# Mutating a nanobody against a sterol-binding protein

Target, a sterol-binding protein from the Bacteroidota/Chlorobiota group: MAIETLHDLFEAYQKNFVPERAEGIDATFQLHLSGEGGGDFVLRVRDGHLTIEEGVAENPTTTLRASARDWIDLSLGRANPMTLMMTGRLKVSGSIPMATKFQSMFRTG

Starting nanobody, numbered sequentially rather than by an antibody scheme: EVQLVESGGGLVQPGGSLRLSCAASGFTISSYMMAWFRQAPGKEREGVSGIIVGNGKTYYADSVKGRFTISSDNAKNTVYLQMNSLRPEDTAVYYCARDNFTPGRLFGLGIDIYWGKGTLVTVSS

This is the structural model for those sequences.
Amino acid sequence: MAIETLHDLFEAYQKNFVPERAEGIDATFQLHLSGEGGGDFVLRVRDGHLTIEEGVAENPTTTLRASARDWIDLSLGRANPMTLMMTGRLKVSGSIPMATKFQSMFRTG
Amino acid sequence: EVQLVESGGGLVQPGGSLRLSCAASGFTISSYMMAWFRQAPGKEREGVSGIIVGNGKTYYADSVKGRFTISSDNAKNTVYLQMNSLRPEDTAVYYCARDNFTPGRLFGLGIDIYWGKGTLVTVSS
């Protein structure tokens, strides 16, 4: 499965999302992804559903900032998130525990 | 079970020193990158210092370079942060962290990092 763009990545998020692992979660993740192919995206987890829309949420649970390239690499296991945070290439505000829990809602593989 | 327990935080005057400790259990630190992060109220959690314990390579944020020293003691399975010449802007909760990175694991999103509960450092007159 070739994932080269954010569109490819977000399709893969939707395909691999596991509703049972998101039970009882109501969270909004704001992504601000810079660089070529980037943009602002709102990922909402509610009632066991994941929705992904371009835009800016008023009061997100967690905000994440990175380049689009780094975000794709992180999502594909090509970049270590702790290294990205240490070097300022990944910035996270709001709920860190919820950002960690978000990963657990997807099939790994 | 992976656990990280920070200690050594407290109230200190500007120019003072503190030594933070992070006692790890459930894994051997020599196989991992260990780090200190900090977060002040209303701000982003930011990296302070890191160490790749196996080879001793260290990292420091520019704001702490020359004042803070990270080290490890493999026999005690513990990482330390020596903080000297403390300033009011160093006030934050300090968190010990271990990476949980697996190269090639799909959807390793966000912050798959083991965090301690944190220890408060207050630098004030």

All structures and binding effects here are computational predictions, not experimental measurements.

## Trial 1: Ala35 to Thr, Asp99 to Thr, Ile113 to Phe

These mutations, the first in CDR1 and the others in CDR3, are predicted to impair binding severely. In the starting design, the current parent, all three residues rest against target Met82, and Asp99 hydrogen-bonds to target Asn80. Larger or branched side chains may crowd this shared site, but the variant yields no reliable model to test that idea.

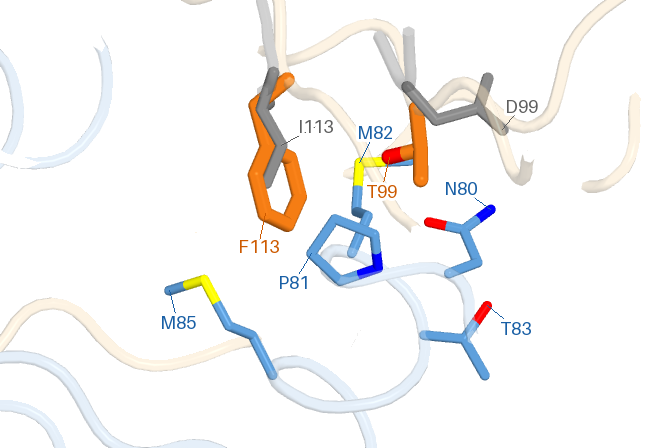
Ile113 to Phe and Asp99 to Thr, overlaid on the parent's pose near target Asn80 and Met82, with old side chains gray, new ones orange and target residues blue. In every panel, a dashed line is a polar contact in that particular model; some don't hold up in repeat predictions, and the text doesn't count them.

## Trial 2: Asp99 to Asn, Phe107 to Tyr, Ile113 to Phe

Predicted affinity is essentially unchanged by these CDR3 mutations. Asn99 loses the hydrogen bond to target Asn80, and Tyr107 gives up packing on the target's Ala12, Tyr13, Asn16 and Phe106. Phe113 extends to target Pro81 and Met85, perhaps compensating. Evidently Phe113 can be accommodated in some combinations.

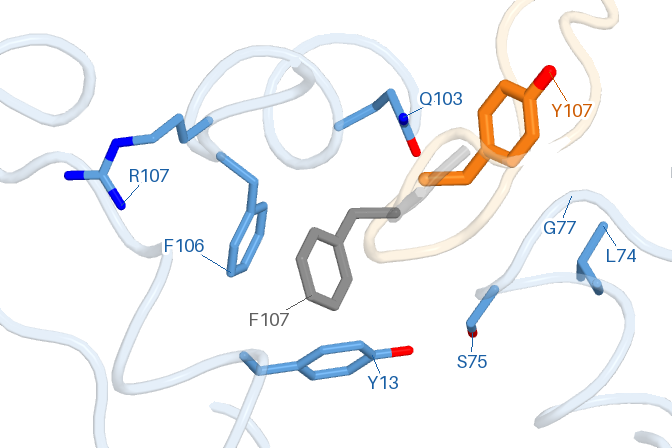
Phe107 to Tyr near target Tyr13, Ser75 and Gln103.

## Trial 3: Pro103 to Val, Phe107 to Tyr

This CDR3 pair comes out level with the parent in the prediction. Val103, like the proline, only grazes target Gly77. Tyr107 retains packing on target Ala12 and Asn16, while the neighboring binder backbone gains hydrogen bonds to target Ser75 and Gln103. The loop seems to exchange contacts without net benefit.

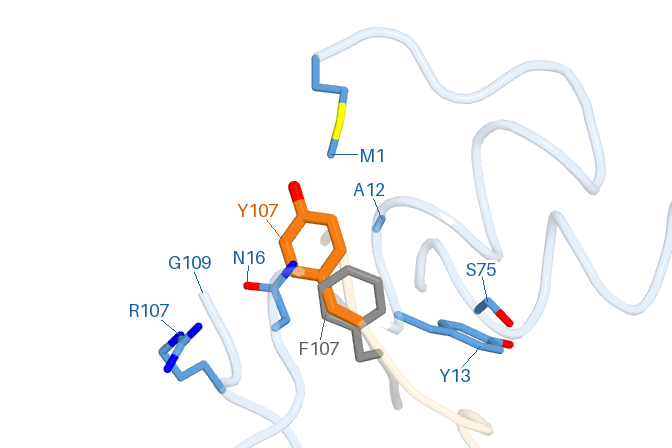
Phe107 to Tyr near target Ala12, Tyr13 and Asn16.

## Trial 4: Phe101 to Tyr, Gly108 to Thr

These CDR3 changes are expected neither to help nor to hurt. Tyr101 preserves the ring's packing on target Gly77, Ala79 and Asn80 and adds a hydrogen bond to the Gly77 backbone. Thr108 bonds to the backbone of target Leu74 and Ser75. New hydrogen bonds may bring little when polar groups must shed water to form them.

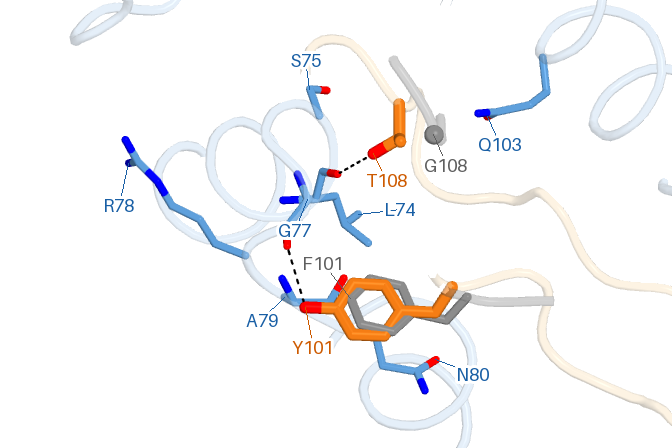
Phe101 to Tyr and Gly108 to Thr near target Leu74, Ser75 and Gly77.

## Trial 5: Asp99 to Leu, Phe101 to Ser

Predicted affinity is lower with this CDR3 pair. Leu99 still touches target Met82 but cannot hydrogen-bond to target Asn80, and the small Ser101 loses the ring's contacts with that same loop. The binder shifts, and its Gly104 loses a backbone bond to target Gly77. Releasing both holds on the loop together may explain the decline.

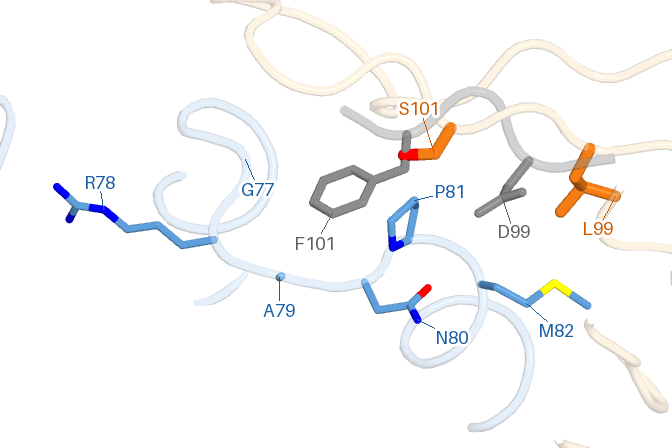
Phe101 to Ser and Asp99 to Leu near target Gly77, Asn80 and Met82.

## Trial 6: Ala97 to Tyr, Phe101 to Ser, Arg105 to Tyr

This CDR3 variant falls far behind in the prediction. In the parent, Ala97 lightly touches target Met82, and Arg105 skims the target around Gly77. Adding bulky rings there while removing the ring at 101 could disturb the fit, but without a trustworthy structure the cause remains open.

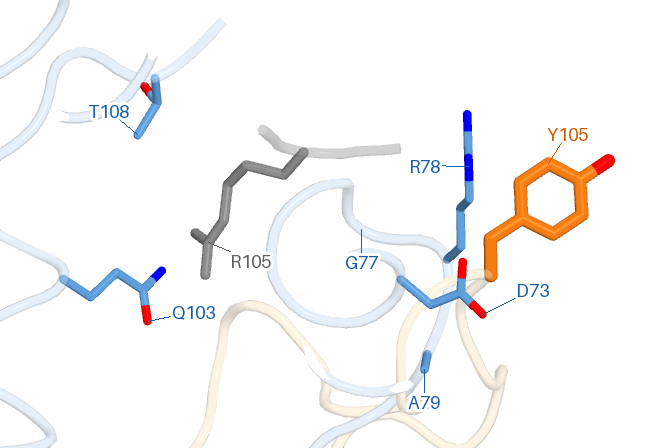
Arg105 to Tyr, overlaid on the parent's pose near target Gly77, Arg78 and Gln103.

## Trial 7: Phe101 to Gln, Leu109 to Tyr

By the score, this CDR3 variant roughly matches the parent. Gln101 makes no lasting contact. Tyr109 keeps leucine's packing on target Tyr13 and Phe106 and adds a hydrogen bond to target Asn16. The ring at 101 is therefore dispensable here, possibly because Tyr109 compensates or because Asp99 remains.

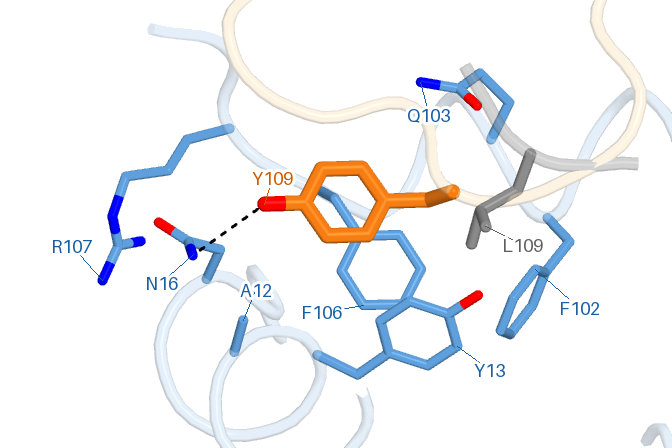
Leu109 to Tyr near target Tyr13, Asn16 and Phe106.

## Trial 8: Ile111 to Leu, Ile113 to Thr

Together, these mutations late in CDR3 are expected to hurt binding. Leu111 still packs against target Met85, Val92 and Ala99 but loses its backbone hydrogen bond to target Thr100. The smaller, polar Thr113 scarcely reaches target Met82, whose flexible, nonpolar side chain suits a hydrophobic partner. Either loss could matter.

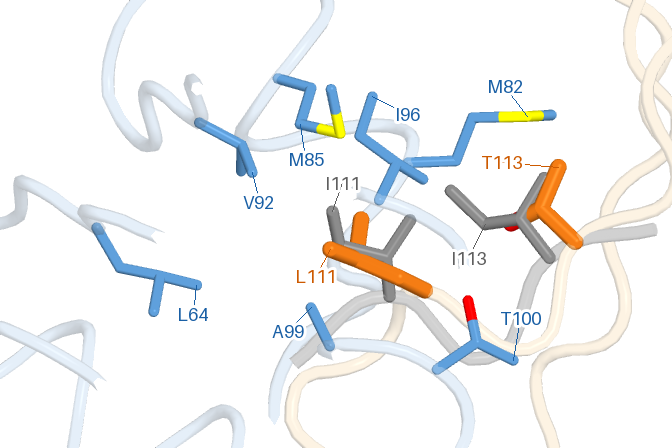
Ile111 to Leu and Ile113 to Thr near target Met82, Met85 and Thr100.

## Trial 9: Thr102 to Ser, Phe107 to Asn, Leu109 to Val

Predicted affinity hardly moves with these CDR3 mutations. Position 102 remains peripheral. Asn107 trades aromatic packing for a hydrogen bond to the backbone of target Leu74. Val109 keeps contact with target Tyr13, Phe102 and Phe106 and reaches Leu43 and Trp71, suggesting that this hydrophobic pocket accepts a compact side chain.

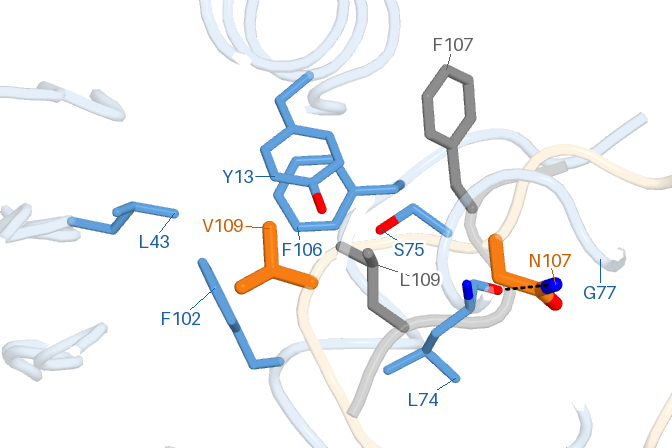
Leu109 to Val and Phe107 to Asn near target Tyr13, Leu74 and Phe102.

## Trial 10: Leu106 to Tyr, Asp112 to Arg

This CDR3 pair is predicted to improve binding, and the variant becomes the parent. Tyr106 exchanges packing on target Leu76 for Gly77 and forms a backbone hydrogen bond with target Ser75. Arg112 loses aspartate's bond to target Gln103, which now bonds to the backbone of binder Phe107. The loop may sit better, or the charge reversal may help, but the contacts do not settle which.

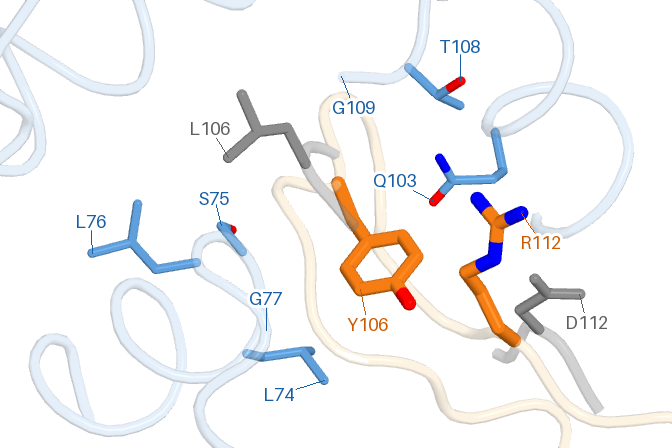
Leu106 to Tyr and Asp112 to Arg near target Ser75, Gly77 and Gln103.

## Trial 11: Tyr59 to Leu, Gly104 to Phe, Phe107 to Leu

With one CDR2 and two CDR3 mutations, this variant is inferior by the score. Leu59 lacks the hydroxyl that bonded to the backbone of target Met86. Phe104 keeps its backbone bond to target Gly77 but adds no packing. Leu107 loses contact with target Ile3, Tyr13 and Phe106. Since Asn107 was tolerated earlier, losing this ring may not be the whole explanation.

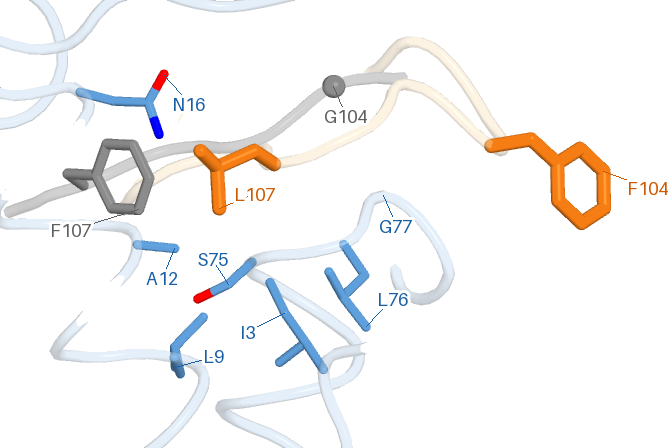
Phe107 to Leu and Gly104 to Phe near target Ala12, Asn16 and Gly77, with the parent overlaid on the new pose.

## Trial 12: Tyr106 to Glu, Leu109 to Pro, Gly110 to Asn

These CDR3 mutations come out ahead in the prediction and are carried forward. Glu106 makes only glancing contact, relinquishing a backbone bond to target Ser75, which binder Gly108 now engages. Pro109 settles among target Tyr13, Trp71, Phe102 and Phe106, which leucine also partly contacted. Asn110 supplies a side chain where glycine had none, hydrogen-bonding to target Gln103 and the Leu74 backbone. Proline packs well against aromatic rings and restricts the backbone, so it may also hold asparagine in position.

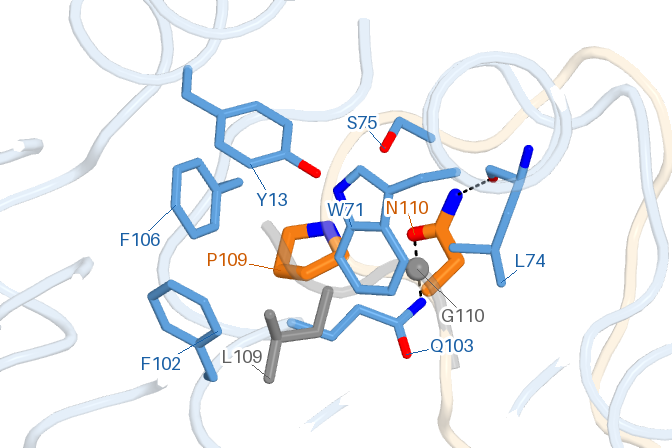
Leu109 to Pro and Gly110 to Asn near target Trp71, Leu74, Phe102 and Gln103.

## Trial 13: Phe107 to Tyr, Pro109 to Ala, Asn110 to Ala

Predicted affinity is much lower after these CDR3 changes. Tyr107 preserves most of phenylalanine's packing. Ala109, however, only brushes the aromatic pocket, Ala110 loses asparagine's hydrogen bonds, and binder Gly108 no longer bonds to target Ser75. Because Tyr107 was tolerated before, the alanines are the likelier cause.

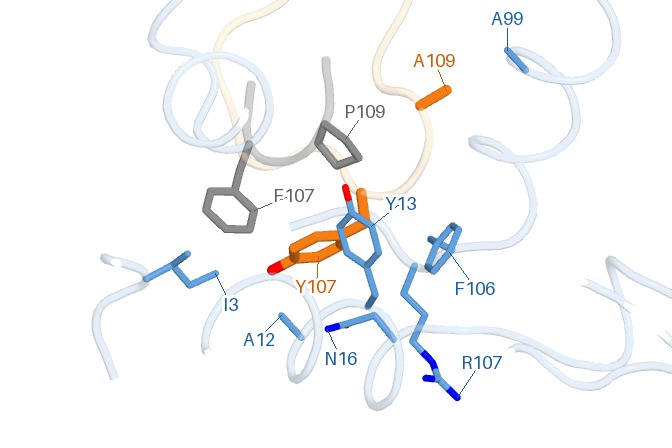
Phe107 to Tyr and Pro109 to Ala near target Tyr13, Asn16 and Phe106, with the parent overlaid on the new pose.

## Trial 14: Ile111 to Val, Arg112 to Lys

This conservative CDR3 pair is superior by the score and gives the next parent. Val111 keeps isoleucine's contacts with target Leu64, Trp71 and Ala99 and adds Leu74. Lys112 stays against target Thr100, and both positions retain backbone bonds to target Gln103. Valine is smaller but, unlike leucine, still branches next to the backbone, which may let the loop seat more snugly.

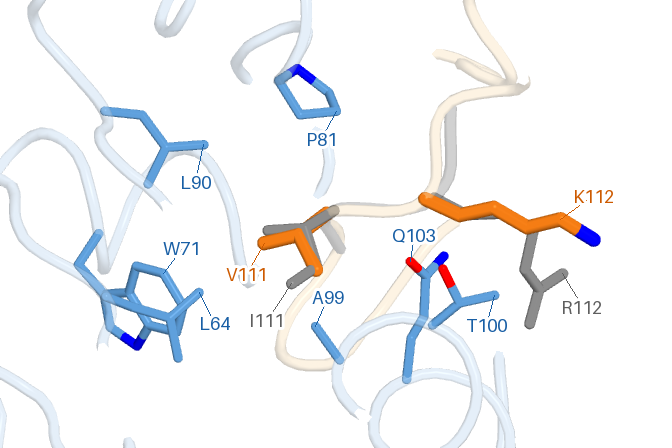
Ile111 to Val and Arg112 to Lys near target Trp71, Thr100 and Gln103.

## Trial 15: Met33 to Ile, Thr102 to Pro, Ile113 to Val

One CDR1 and two CDR3 mutations are together expected to help, and all pass to the new parent. Ile33 and Val113 maintain hydrophobic contact with target Met82, although Val113 loses Met85. Pro102, like threonine, has no stable target contact. Binder Glu106 gains a hydrogen bond to target Gln103, while binder Gly104 loses one to target Gly77. The contacts do not clearly explain the gain, though proline may stiffen the loop usefully.

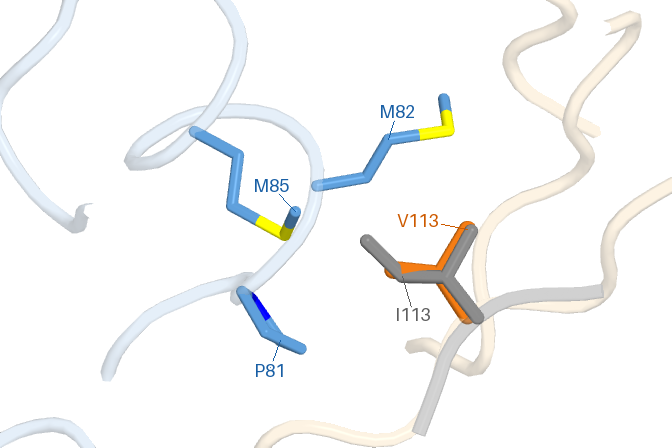
Ile113 to Val near target Pro81, Met82 and Met85.

## Trial 16: Asp99 to Val, Phe101 to Thr

This CDR3 pair is predicted to impair binding greatly. Val99 cannot hydrogen-bond to target Asn80, Thr101 loses the ring's packing on target Ala79 and Asn80, and binder Val113 leaves target Met82. As in trial 5, giving up both contacts with Asn80 appears costly, although each was separately lost without a net penalty.

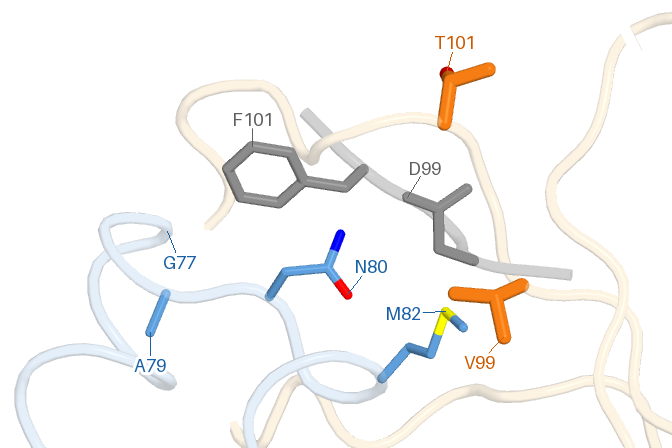
Asp99 to Val and Phe101 to Thr near target Ala79, Asn80 and Met82.

## Trial 17: Gly108 to Asn, Asn110 to Ile

The prediction puts this CDR3 variant far behind, with no dependable bound structure. In the parent, Gly108 hydrogen-bonds to target Ser75, and Asn110 to the backbone of target Leu74 and Ser75. Isoleucine's side chain cannot make such bonds. Asn108 might also strain the loop, although threonine was tolerated there in an earlier parent.

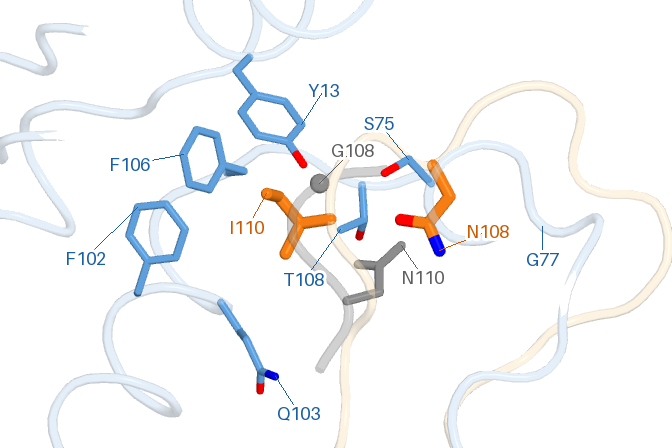
Asn110 to Ile and Gly108 to Asn near target Ser75, Phe102 and Gln103.

## The final design

The best design comes from trial 15 and also carries the surviving mutations from trials 10, 12 and 14. Its predicted affinity is far higher than the starting nanobody's, and its interface is modelled with confidence.

Final sequence: EVQLVESGGGLVQPGGSLRLSCAASGFTISSYIMAWFRQAPGKEREGVSGIIVGNGKTYYADSVKGRFTISSDNAKNTVYLQMNSLRPEDTAVYYCARDNFPPGREFGPNVKVYWGKGTLVTVSS

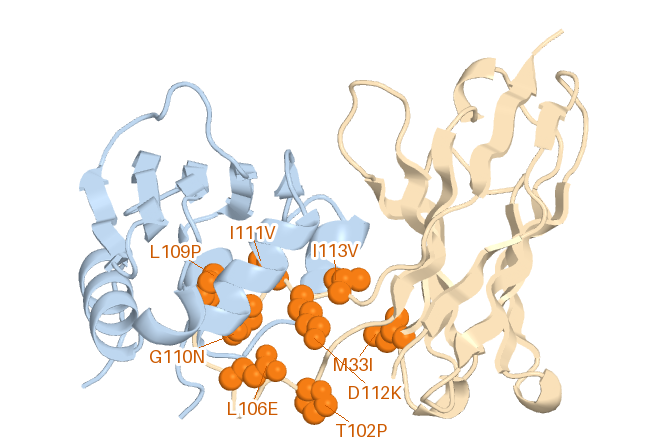
The final complex, with the target pale blue, the binder pale orange and side chains that differ from the start as orange spheres.

## What this target wants from a binder

The predictions favor a CDR3 that combines compact hydrophobic side chains with well-placed polar groups. Binder Pro109 and Val111 fit the pocket around target Trp71, with Phe107 covering the nearby helix at target Tyr13. Binder Gly108 and Asn110 hydrogen-bond to the target's Leu74–Ser75 segment, while Glu106 and the backbone at 111 and 112 engage target Gln103. Arginine or lysine at 112 accompanies predicted gains.

Around target Met82, Met85 and Met86, the models favor nonpolar packing from binder Ile33, Ala35 and Val113, supported by framework Phe37 and Trp115. Binder Asp99 and an aromatic residue at 101 suit the adjoining target Asn80.

The predictions argue against replacing 99 and 101 together, shrinking 109 and 110 to alanine, or putting a nonpolar side chain at 110. Extra bulk at 35 or 97 and threonine at 113 also warrant caution. Because every trial combines mutations, these preferences are inferences rather than isolated effects.